Mutational analysis of a minibinder against a bacterial radical SAM protein

The binding site on this bacterial radical SAM core domain-containing protein poses a mixed chemical problem. Its loops and strands place nonpolar side chains among acidic groups, basic groups and exposed backbone. A binder must cover the nonpolar surface while compensating any polar group that it removes from water.

Target sequence: MGVYQITYAPQIKEVCLYFDGDCNFRCHGCINKYHPNDIHLNCPSLTKSRKISLSHEQVISLLDPLHPQKVIFLGQEPTTDHQFISLAEILKEKLLTHNILLTNGWKYVDNGAIDEVCVSIKAVSKTLFKDFTGRDNPDRVLANFQKYALNPLLEIRAESIFIPNYIDYKEIDSISRFIANVDANIPYRIDAYIPFPMSWGKDKFRSPTQQEMKMAKKIAEKHLRQVSILTSKTKVKYQVERIF

Starting binder, 93 residues: GEEKVMKELEKELKELAKVIGKDLEELEEELKEFVKELKKNKDFKISDLEEYEKTLENLPDSDVEEGAEADGYGKAALKALVFAKLAKKILEQ

Predicted complex (target, then binder):
Amino acid sequence: MGVYQITYAPQIKEVCLYFDGDCNFRCHGCINKYHPNDIHLNCPSLTKSRKISLSHEQVISLLDPLHPQKVIFLGQEPTTDHQFISLAEILKEKLLTHNILLTNGWKYVDNGAIDEVCVSIKAVSKTLFKDFTGRDNPDRVLANFQKYALNPLLEIRAESIFIPNYIDYKEIDSISRFIANVDANIPYRIDAYIPFPMSWGKDKFRSPTQQEMKMAKKIAEKHLRQVSILTSKTKVKYQVERIF
Amino acid sequence: GEEKVMKELEKELKELAKVIGKDLEELEEELKEFVKELKKNKDFKISDLEEYEKTLENLPDSDVEEGAEADGYGKAALKALVFAKLAKKILEQ
């Protein structure tokens, strides 16, 4: 479907391109699936009919006068969009951008236009991965993660969502050990789950507490040197504008 | 009355629109759809919005450096919080 939203932080010249398309996972508690008012990561069904997808020319026209240094490709899984990689190539070639892909890691991207990859590792336990994502096992994502880490031209990061009593401390420990076996210096971010009103009665997940997030971070830090926490209470120093 | 509620709604939506960088008309339309979907949910109770509001107000703090991605995540959650509060006011009419 293409890019349906663009945000820009002029002080650090950082652009986010949000891709609208089918995700190759079917995650329980996916913020995009159940939060119809959040269009940053997905086009929830309630707002999808009103989205206008931009062509490559329209994206270039909007970005060129901004002189961006970094472009983050995110939203619903960008790697399923046929035009994602050609847009990344054009931006790198014409605007000399540092291109960052945020992905669930299912589809490997082998292209020199991508400078950095952040893989969302949903789980490393086969049973939890299947239950969470609808895919049979994590091996494909884990193998792709290792492959990205072996590429000296790529920067690599990882992230996972923490869901109390589900993707919990034991699983965060297992994910962190996997990442550390690849390279203990790989940055790892733990994201707090945010529940949705529309899922009431279906998914009984709750948000983690401050103490739970601190404990998850501490567990991951046993294995990894760079661990951080993301929630909705991030305070941004820079103004961020919606360009589209 | 209802006029007072609509005046409060417009004020809060204008503030939200300014903070998250969306058009006021777009947010008004999205709020309408949010309330419509809540009304369709037979299991939904207004107390669920109160619980949701408390959850969003009590989310843990981040320790990441700020950037456009982190800002988007925070703005999405702020929008959810404001929508929960406003939907409650609408549904209590």

All structures and effects described here are computed, and none rests on measured binding. Each trial mutates the baseline, meaning the best design so far. Target residues are labelled as such, and all others belong to the binder.

In the starting model, binder helices 2 and 3 meet the target loop running from Pro195 to Trp200. The binder loop after helix 3 follows target Ser228 to Val236, and helix 4 reaches target Glu14, Leu102 and Arg189.

Trial 1. Lys22 to Tyr is combined with Phe34 to Gly. Lys22, in a loop, lies against the like-charged target Arg242, and Phe34 in helix 2 rests on target Pro197 and Met198. The predicted verdict is improved binding, and both mutations enter the baseline. Tyr22 has no persistent contact, Gly34 only grazes target Met198, and the binder shifts so that Asn41 hydrogen-bonds to the backbone of target Trp200. Relief of charge repulsion or the repositioning may help, but the two mutations cannot be separated.

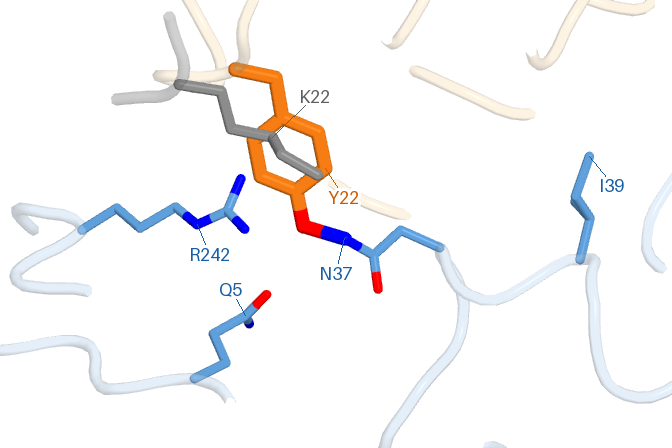
Lys22 to Tyr is shown with target Gln5, Asn37, Ile39 and Arg242, with the old side chain gray, the new one orange and target residues blue. Throughout, dashed lines are the polar contacts of just the one model drawn; the description keeps to bonds found in a majority of the models.

Trial 2. Phe44 to Tyr accompanies Glu51 to Gln. The loop residue Phe44 contacts target Trp200, while Glu51 in helix 3 brushes target Arg206. On assessment, the variant is predicted to underperform the baseline. Neither new residue holds a contact. The added hydroxyl may suit the tryptophan surface poorly, although the glutamine could also contribute.

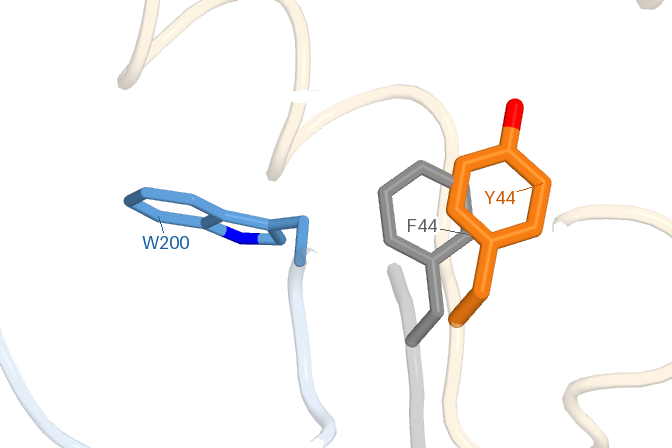
Phe44 to Tyr is shown with target Trp200.

Trial 3. Tyr22 to Arg replaces a loop residue that has no stable target partner. Predicted binding after this mutation is stronger, and Arg22 is retained. The arginine also lacks a stable partner, so its contacts do not explain the gain. Elsewhere, Tyr52 acquires a hydrogen bond to the backbone of target Lys204, and Tyr73 reaches target Ile31.

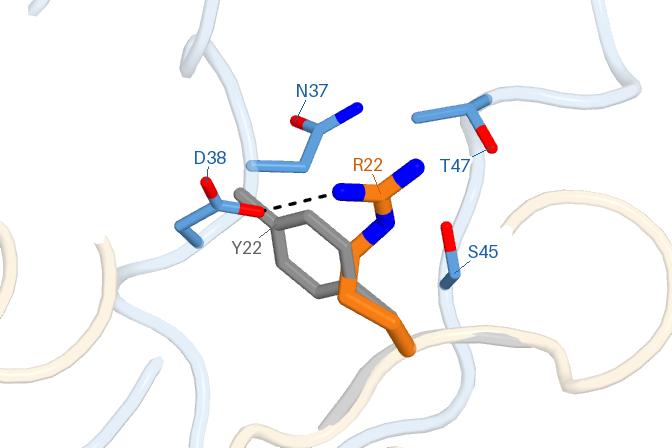
Tyr22 to Arg is shown with target Asn37, Asp38, Ser45 and Thr47, the old binder superimposed on the new pose.

Trial 4. The mutations are Asp63 to Asn, Phe83 to Met and Ala87 to Thr. The loop residue Asp63 forms a salt bridge with target Lys217 and hydrogen-bonds to the backbone of target Ile229. In helix 4, Phe83 touches target Pro197 and Ala87 touches target Trp200. The model indicates greatly impaired binding, and the baseline stands. The variant cannot be placed reliably on the target. Loss of the charge at position 63 is a plausible but unisolated cause.

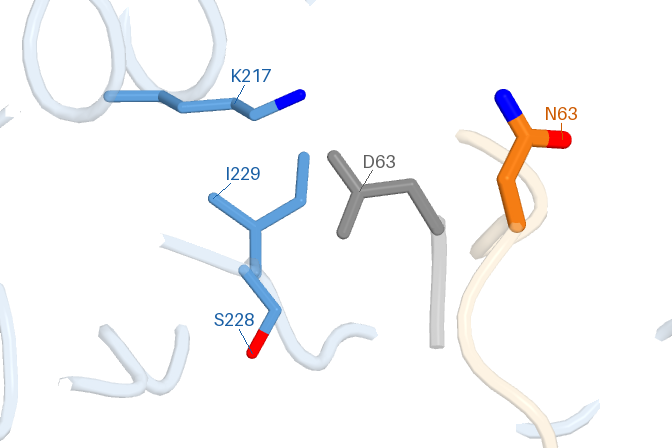
Asp63 to Asn is shown with target Lys217, Ser228 and Ile229.

Trial 5. Arg22 to Ser, Asp48 to Asn and Lys75 to Thr are made together. Arg22 has no lasting contact, Asp48 in helix 3 pairs with target Lys204, and Lys75 in helix 4 lies against target Asp38 and Ile39. The computed verdict is worsened binding, and the set is discarded. In a shifted pose, Asn48 meets target Trp200 and Thr75 retains only target Ile39. The lost salt bridge may matter, but all three mutations remove a charge.

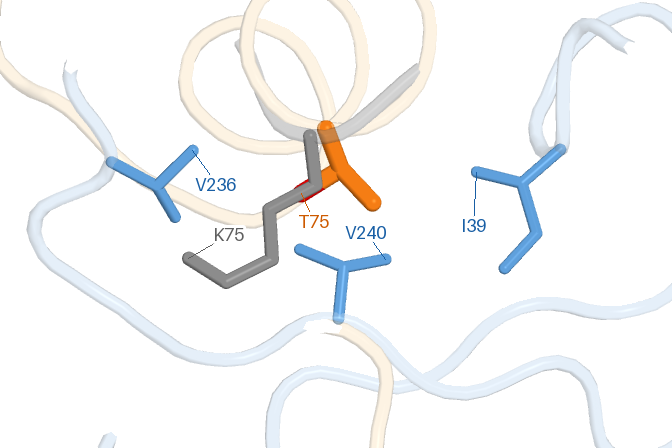
Lys75 to Thr is shown with target Ile39, Val236 and Val240, the old binder superimposed on the new pose.

Trial 6. Asp61 to Gly and Asp63 to Ile alter the loop after helix 3. Asp61 skims target Ile229, Thr231 and Lys233, whereas Asp63 bonds to target Lys217 and Ile229. As modelled, the variant falls far short of the baseline. The binder moves, and Ile63 lies against target Lys237 with none of the aspartate's polar interactions. Their loss probably contributes, and glycine may also loosen the loop.

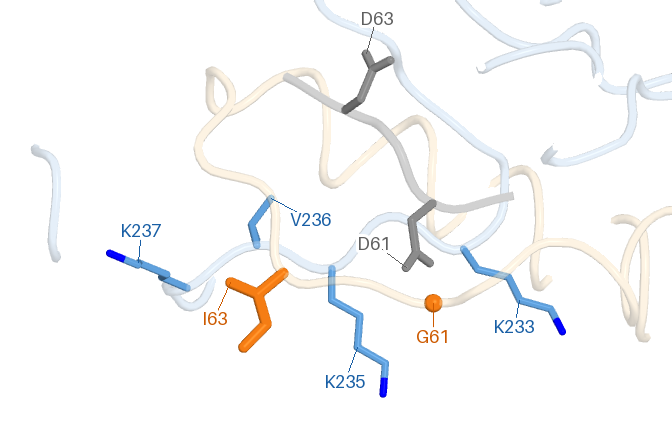
Asp63 to Ile and Asp61 to Gly are shown with target Lys233, Lys235, Val236 and Lys237, the old binder superimposed on the new pose.

Trial 7. Thr55 to Glu changes a helix 3 residue that sits against target Ser207. Binding is predicted to be weaker, so Thr55 stays. Glu55 makes only marginal contact with that serine, and the pose shifts, bringing Arg22 near the like-charged target Arg242. A long, charged side chain may fit here less well than compact threonine.

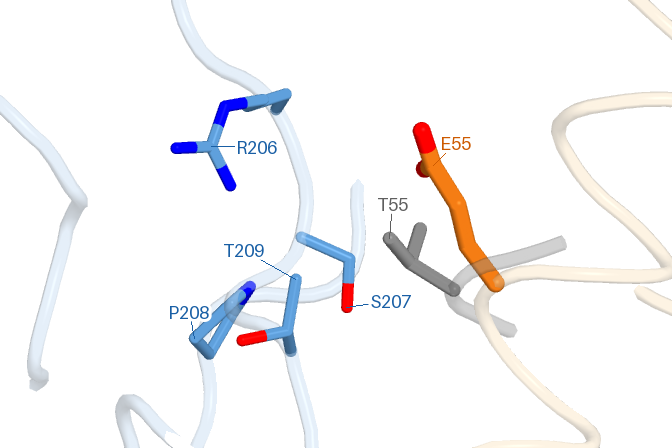
Thr55 to Glu is shown with target Arg206, Ser207, Pro208 and Thr209.

Trial 8. Leu59 to Met changes a loop residue whose backbone hydrogen-bonds to target Lys233. The model reports essentially unaltered binding, and the baseline keeps leucine. Met59 contacts target Ala192, Ser207, Thr231 and Ser232, but Tyr52 loses its hold on target Lys204, and Ser62 trades one hydrogen bond for another. Gains and losses may cancel.

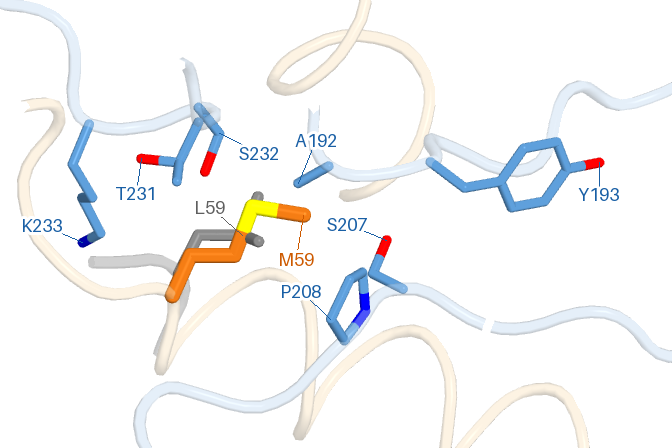
Leu59 to Met is shown with target Ala192, Ser207, Thr231, Ser232 and Lys233.

Trial 9. The mutations are Asp61 to Lys, Asp71 to Glu and Phe83 to His. Asp61 lightly touches the target around Lys233, while in helix 4 Asp71 meets target Val240 and Phe83 meets target Pro197. The predicted verdict is much worse binding, and none is kept. No reliable binding geometry emerges, so contacts cannot explain the result. Added positive charge near a target lysine and a more polar ring beside the proline are both possible causes.

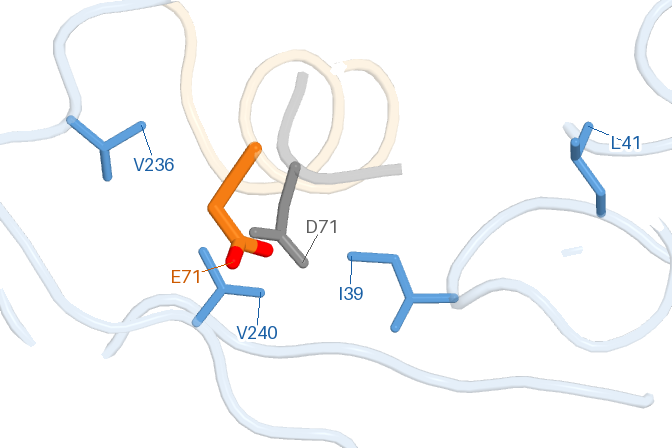
Asp71 to Glu is shown with target Ile39, Leu41, Val236 and Val240.

Trial 10. Asp48 to Glu lengthens the helix 3 side chain that rests on target Lys204 and forms a salt bridge with it. In the computed assessment, the variant underperforms the baseline. Glu48 preserves the salt bridge but not the packing, and Glu37, Asn41 and Asp43 lose contacts along the same target loop. Charge alone appears insufficient, and the extra methylene may disturb the local fit.

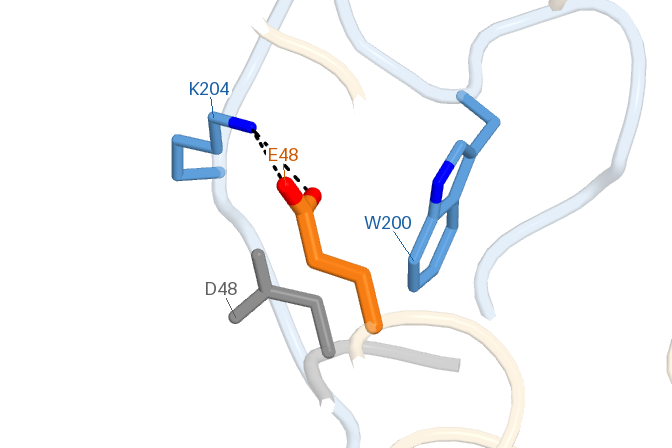
Asp48 to Glu is shown with target Trp200 and Lys204.

Trial 11. Ala70 to Val enlarges a helix 4 residue that scarcely reaches target Leu230. Binding after this mutation is predicted to be stronger, and Val70 joins the baseline. Valine now sits against that leucine. The binder also shifts, pairing Glu37 with target Lys202 and placing Leu38 on target Met198 and Asp48 on target Trp200. Better nonpolar packing is a likely contributor, though the rearrangement may matter as much.

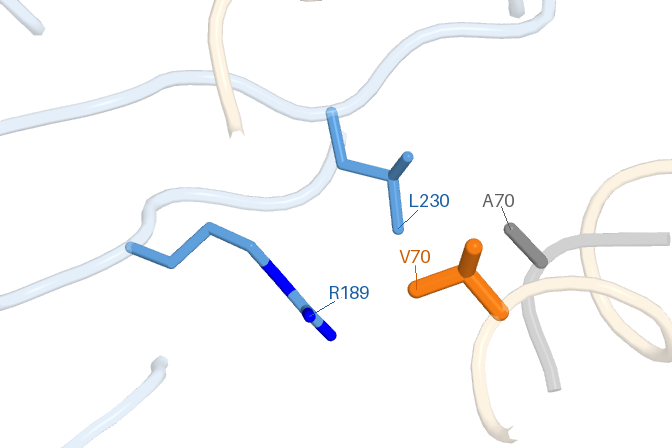
Ala70 to Val is shown with target Arg189 and Leu230.

Trial 12. Lys79 to Tyr replaces a helix 4 residue lying on target Phe196. The model returns impaired binding, and Lys79 remains. Tyr79 touches target His35, Phe196 and Pro197, but the pose changes, separating Glu37 from target Lys202 and Leu38 from target Met198. Accommodating the ring may cost more elsewhere than it gains locally.

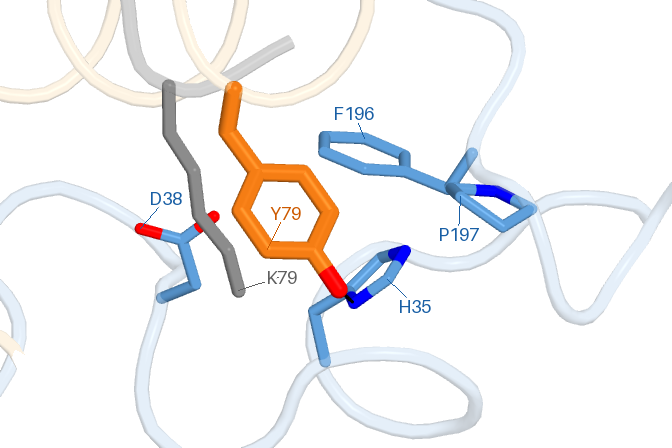
Lys79 to Tyr is shown with target His35, Asp38, Phe196 and Pro197.

Trial 13. Leu59 to Met is combined with Glu66 to Asn and Lys75 to Arg. Leu59 contacts target Thr209, Thr231 and Lys233. The loop residue Glu66 only brushes target Lys235, Val236 and Tyr238, as Lys75 does target Val240. The computed verdict is improved binding, and all three are carried forward. Met59 settles against target Ala192, Pro208, Thr231 and Ser232. Asn66 hydrogen-bonds to the backbone of target Lys235, and Arg75 covers target Val236 and Val240. Because Met59 alone changes little in trial 8, the gain may come from the other mutations, their combination or the altered baseline.

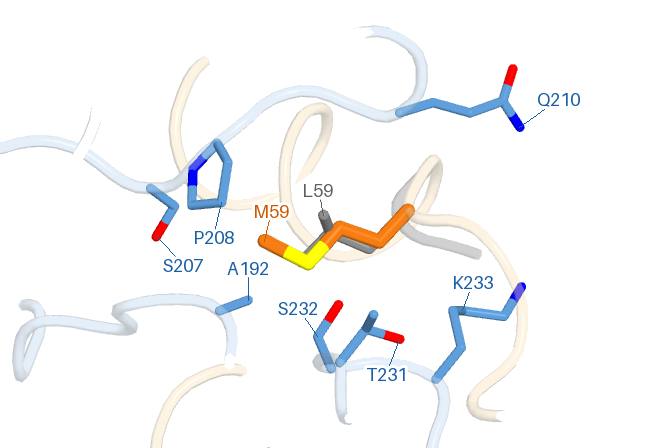
Leu59 to Met is shown with target Ala192, Pro208, Thr231, Ser232 and Lys233.

Trial 14. The mutations are Glu33 to Lys, Leu56 to Asp and Val70 to Ile. Glu33 in helix 2 grazes target Thr47, Leu56 in helix 3 rests on target Ile194 and Ser232, and Val70 now only skims target Arg189, Leu230 and Thr234. The variant is predicted to trail the baseline by a wide margin. In a shifted pose, Ile70 contacts target Leu230 and Val236, Lys33 has no stable partner, and Asp56 bonds through its backbone to target Lys233 but loses the leucine's packing. Placing a carboxylate at a nonpolar contact is a reasonable suspect, though it is not tested alone.

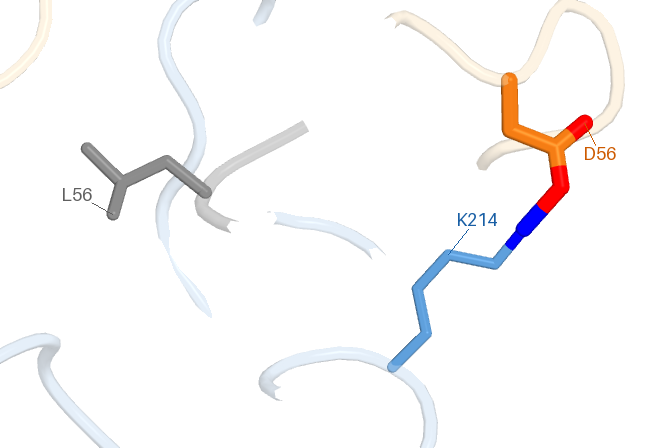
Leu56 to Asp is shown with target Lys214, the old binder superimposed on the new pose.

Trial 15. Asn66 to Ile replaces the loop amide that hydrogen-bonds to the backbone of target Lys235 and touches target Lys237 and Tyr238. Expected binding is weaker, so Asn66 is kept. Ile66 retains only target Tyr238, and Asp71 loses contact with target Val236 and Lys237. An isoleucine side chain cannot hydrogen-bond, which probably loosens the hold on this target loop.

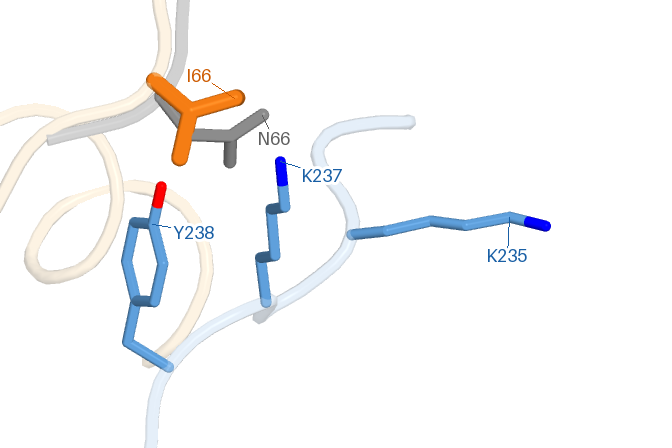
Asn66 to Ile is shown with target Lys235, Lys237 and Tyr238.

Trial 16. Tyr73 to Asp changes a helix 4 residue that lies among target Ile39, Ile194, Leu230 and Thr231 and hydrogen-bonds to the target backbone at Ala192 and Leu230. The model indicates impaired binding, and the baseline is unchanged. Asp73 makes none of these contacts and sits near target Glu159 and Asp191. Lost packing and repulsion between carboxylates probably both contribute.

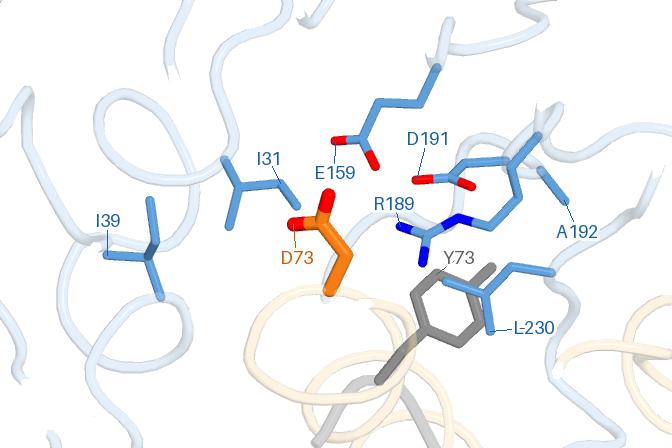
Tyr73 to Asp is shown with target Ile39, Glu159, Asp191, Ala192 and Leu230.

Trial 17. Arg22 to Lys, Asp63 to His and Glu69 to Phe are made together. The original residues form salt bridges with target Asp38, Lys217 and Arg189, respectively. Glu69, in helix 4, also touches target Leu102 and lies near target Glu159. The predicted verdict is sharply worsened binding, and the set is rejected. The model finds no dependable placement for the binder. Removing acidic partners of the target's basic residues may be responsible, but the individual effects are unresolved.

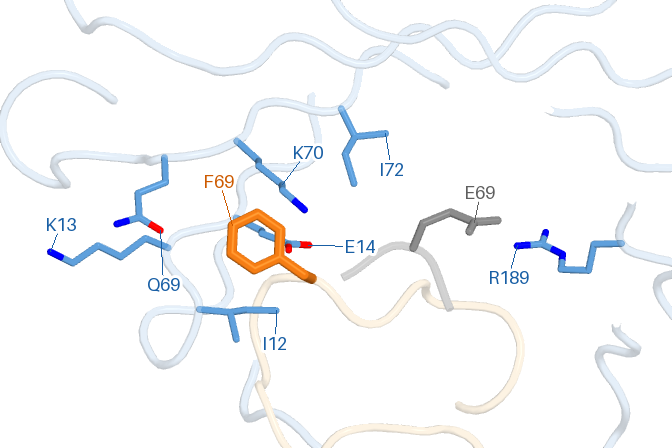
Glu69 to Phe is shown with target Ile12, Glu14, Ile72 and Arg189, the variant superimposed on the earlier pose.

Trial 18. Glu26 to Arg accompanies Asp71 to Glu. Glu26 in helix 2 forms a salt bridge with target Arg242, and Asp71 hydrogen-bonds to the target backbone at Lys237 and Tyr238. As modelled, the variant underperforms the baseline and is not kept. Glu71 preserves those bonds and extends its packing, whereas Arg26 finds no steady partner. This points to the charge reversal, although a cost from Glu71 cannot be excluded.

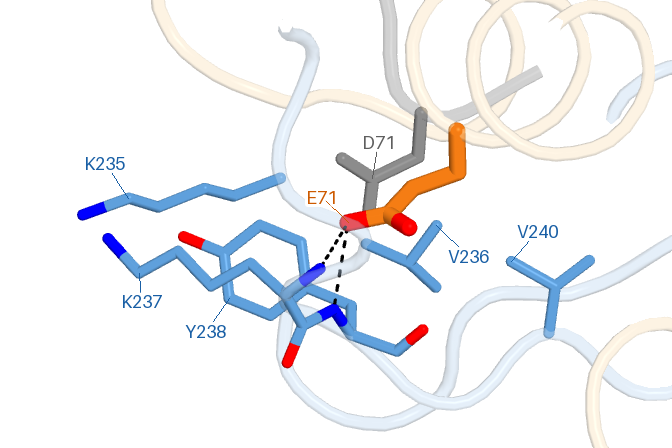
Asp71 to Glu is shown with target Val236, Lys237, Tyr238 and Val240.

The best design overall is the product of trial 13. It differs from the start by Lys22 to Arg, Phe34 to Gly, Leu59 to Met, Glu66 to Asn, Ala70 to Val and Lys75 to Arg. Its predicted binding is far better than that of the starting design, and its interface is modelled with confidence.

Final binder sequence: GEEKVMKELEKELKELAKVIGRDLEELEEELKEGVKELKKNKDFKISDLEEYEKTLENMPDSDVENGAEVDGYGRAALKALVFAKLAKKILEQ

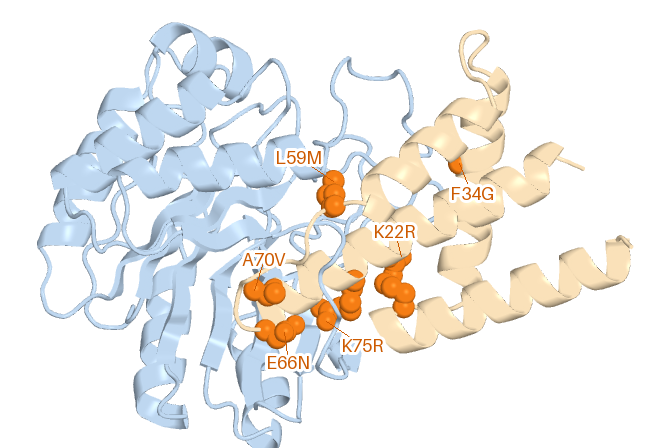
The final complex is shown with the target pale blue, the binder pale orange and the side chains that differ from the start as orange spheres.

The predictions favor a binder loop that hydrogen-bonds along the target backbone from Ile229 to Lys235, using short polar side chains at Ser62, Asp63 and Asn66. Asp63 also pairs with target Lys217, and every variant that replaces it fares far worse, although each carries other mutations. In helix 4, they favor Tyr73, which combines aromatic packing with hydrogen bonding, and a modest nonpolar residue, valine, at position 70. Support for Glu69 opposite target Arg189, Glu26 opposite target Arg242, Leu56 on target Ile194 and Arg75 over the target valines comes only from contacts and combined mutations. The same holds for Phe44 on target Trp200.

Compact side chains are preferred to glutamate at Asp48 and Thr55. Position 59 accepts leucine or methionine, and position 22 favors arginine over tyrosine for reasons that remain unclear. The predictions argue against an acid at position 73 near target Glu159 and Asp191, a nonpolar replacement for Asn66, and added bulk, such as tyrosine at position 79, that gains local contact while displacing the rest of the binder.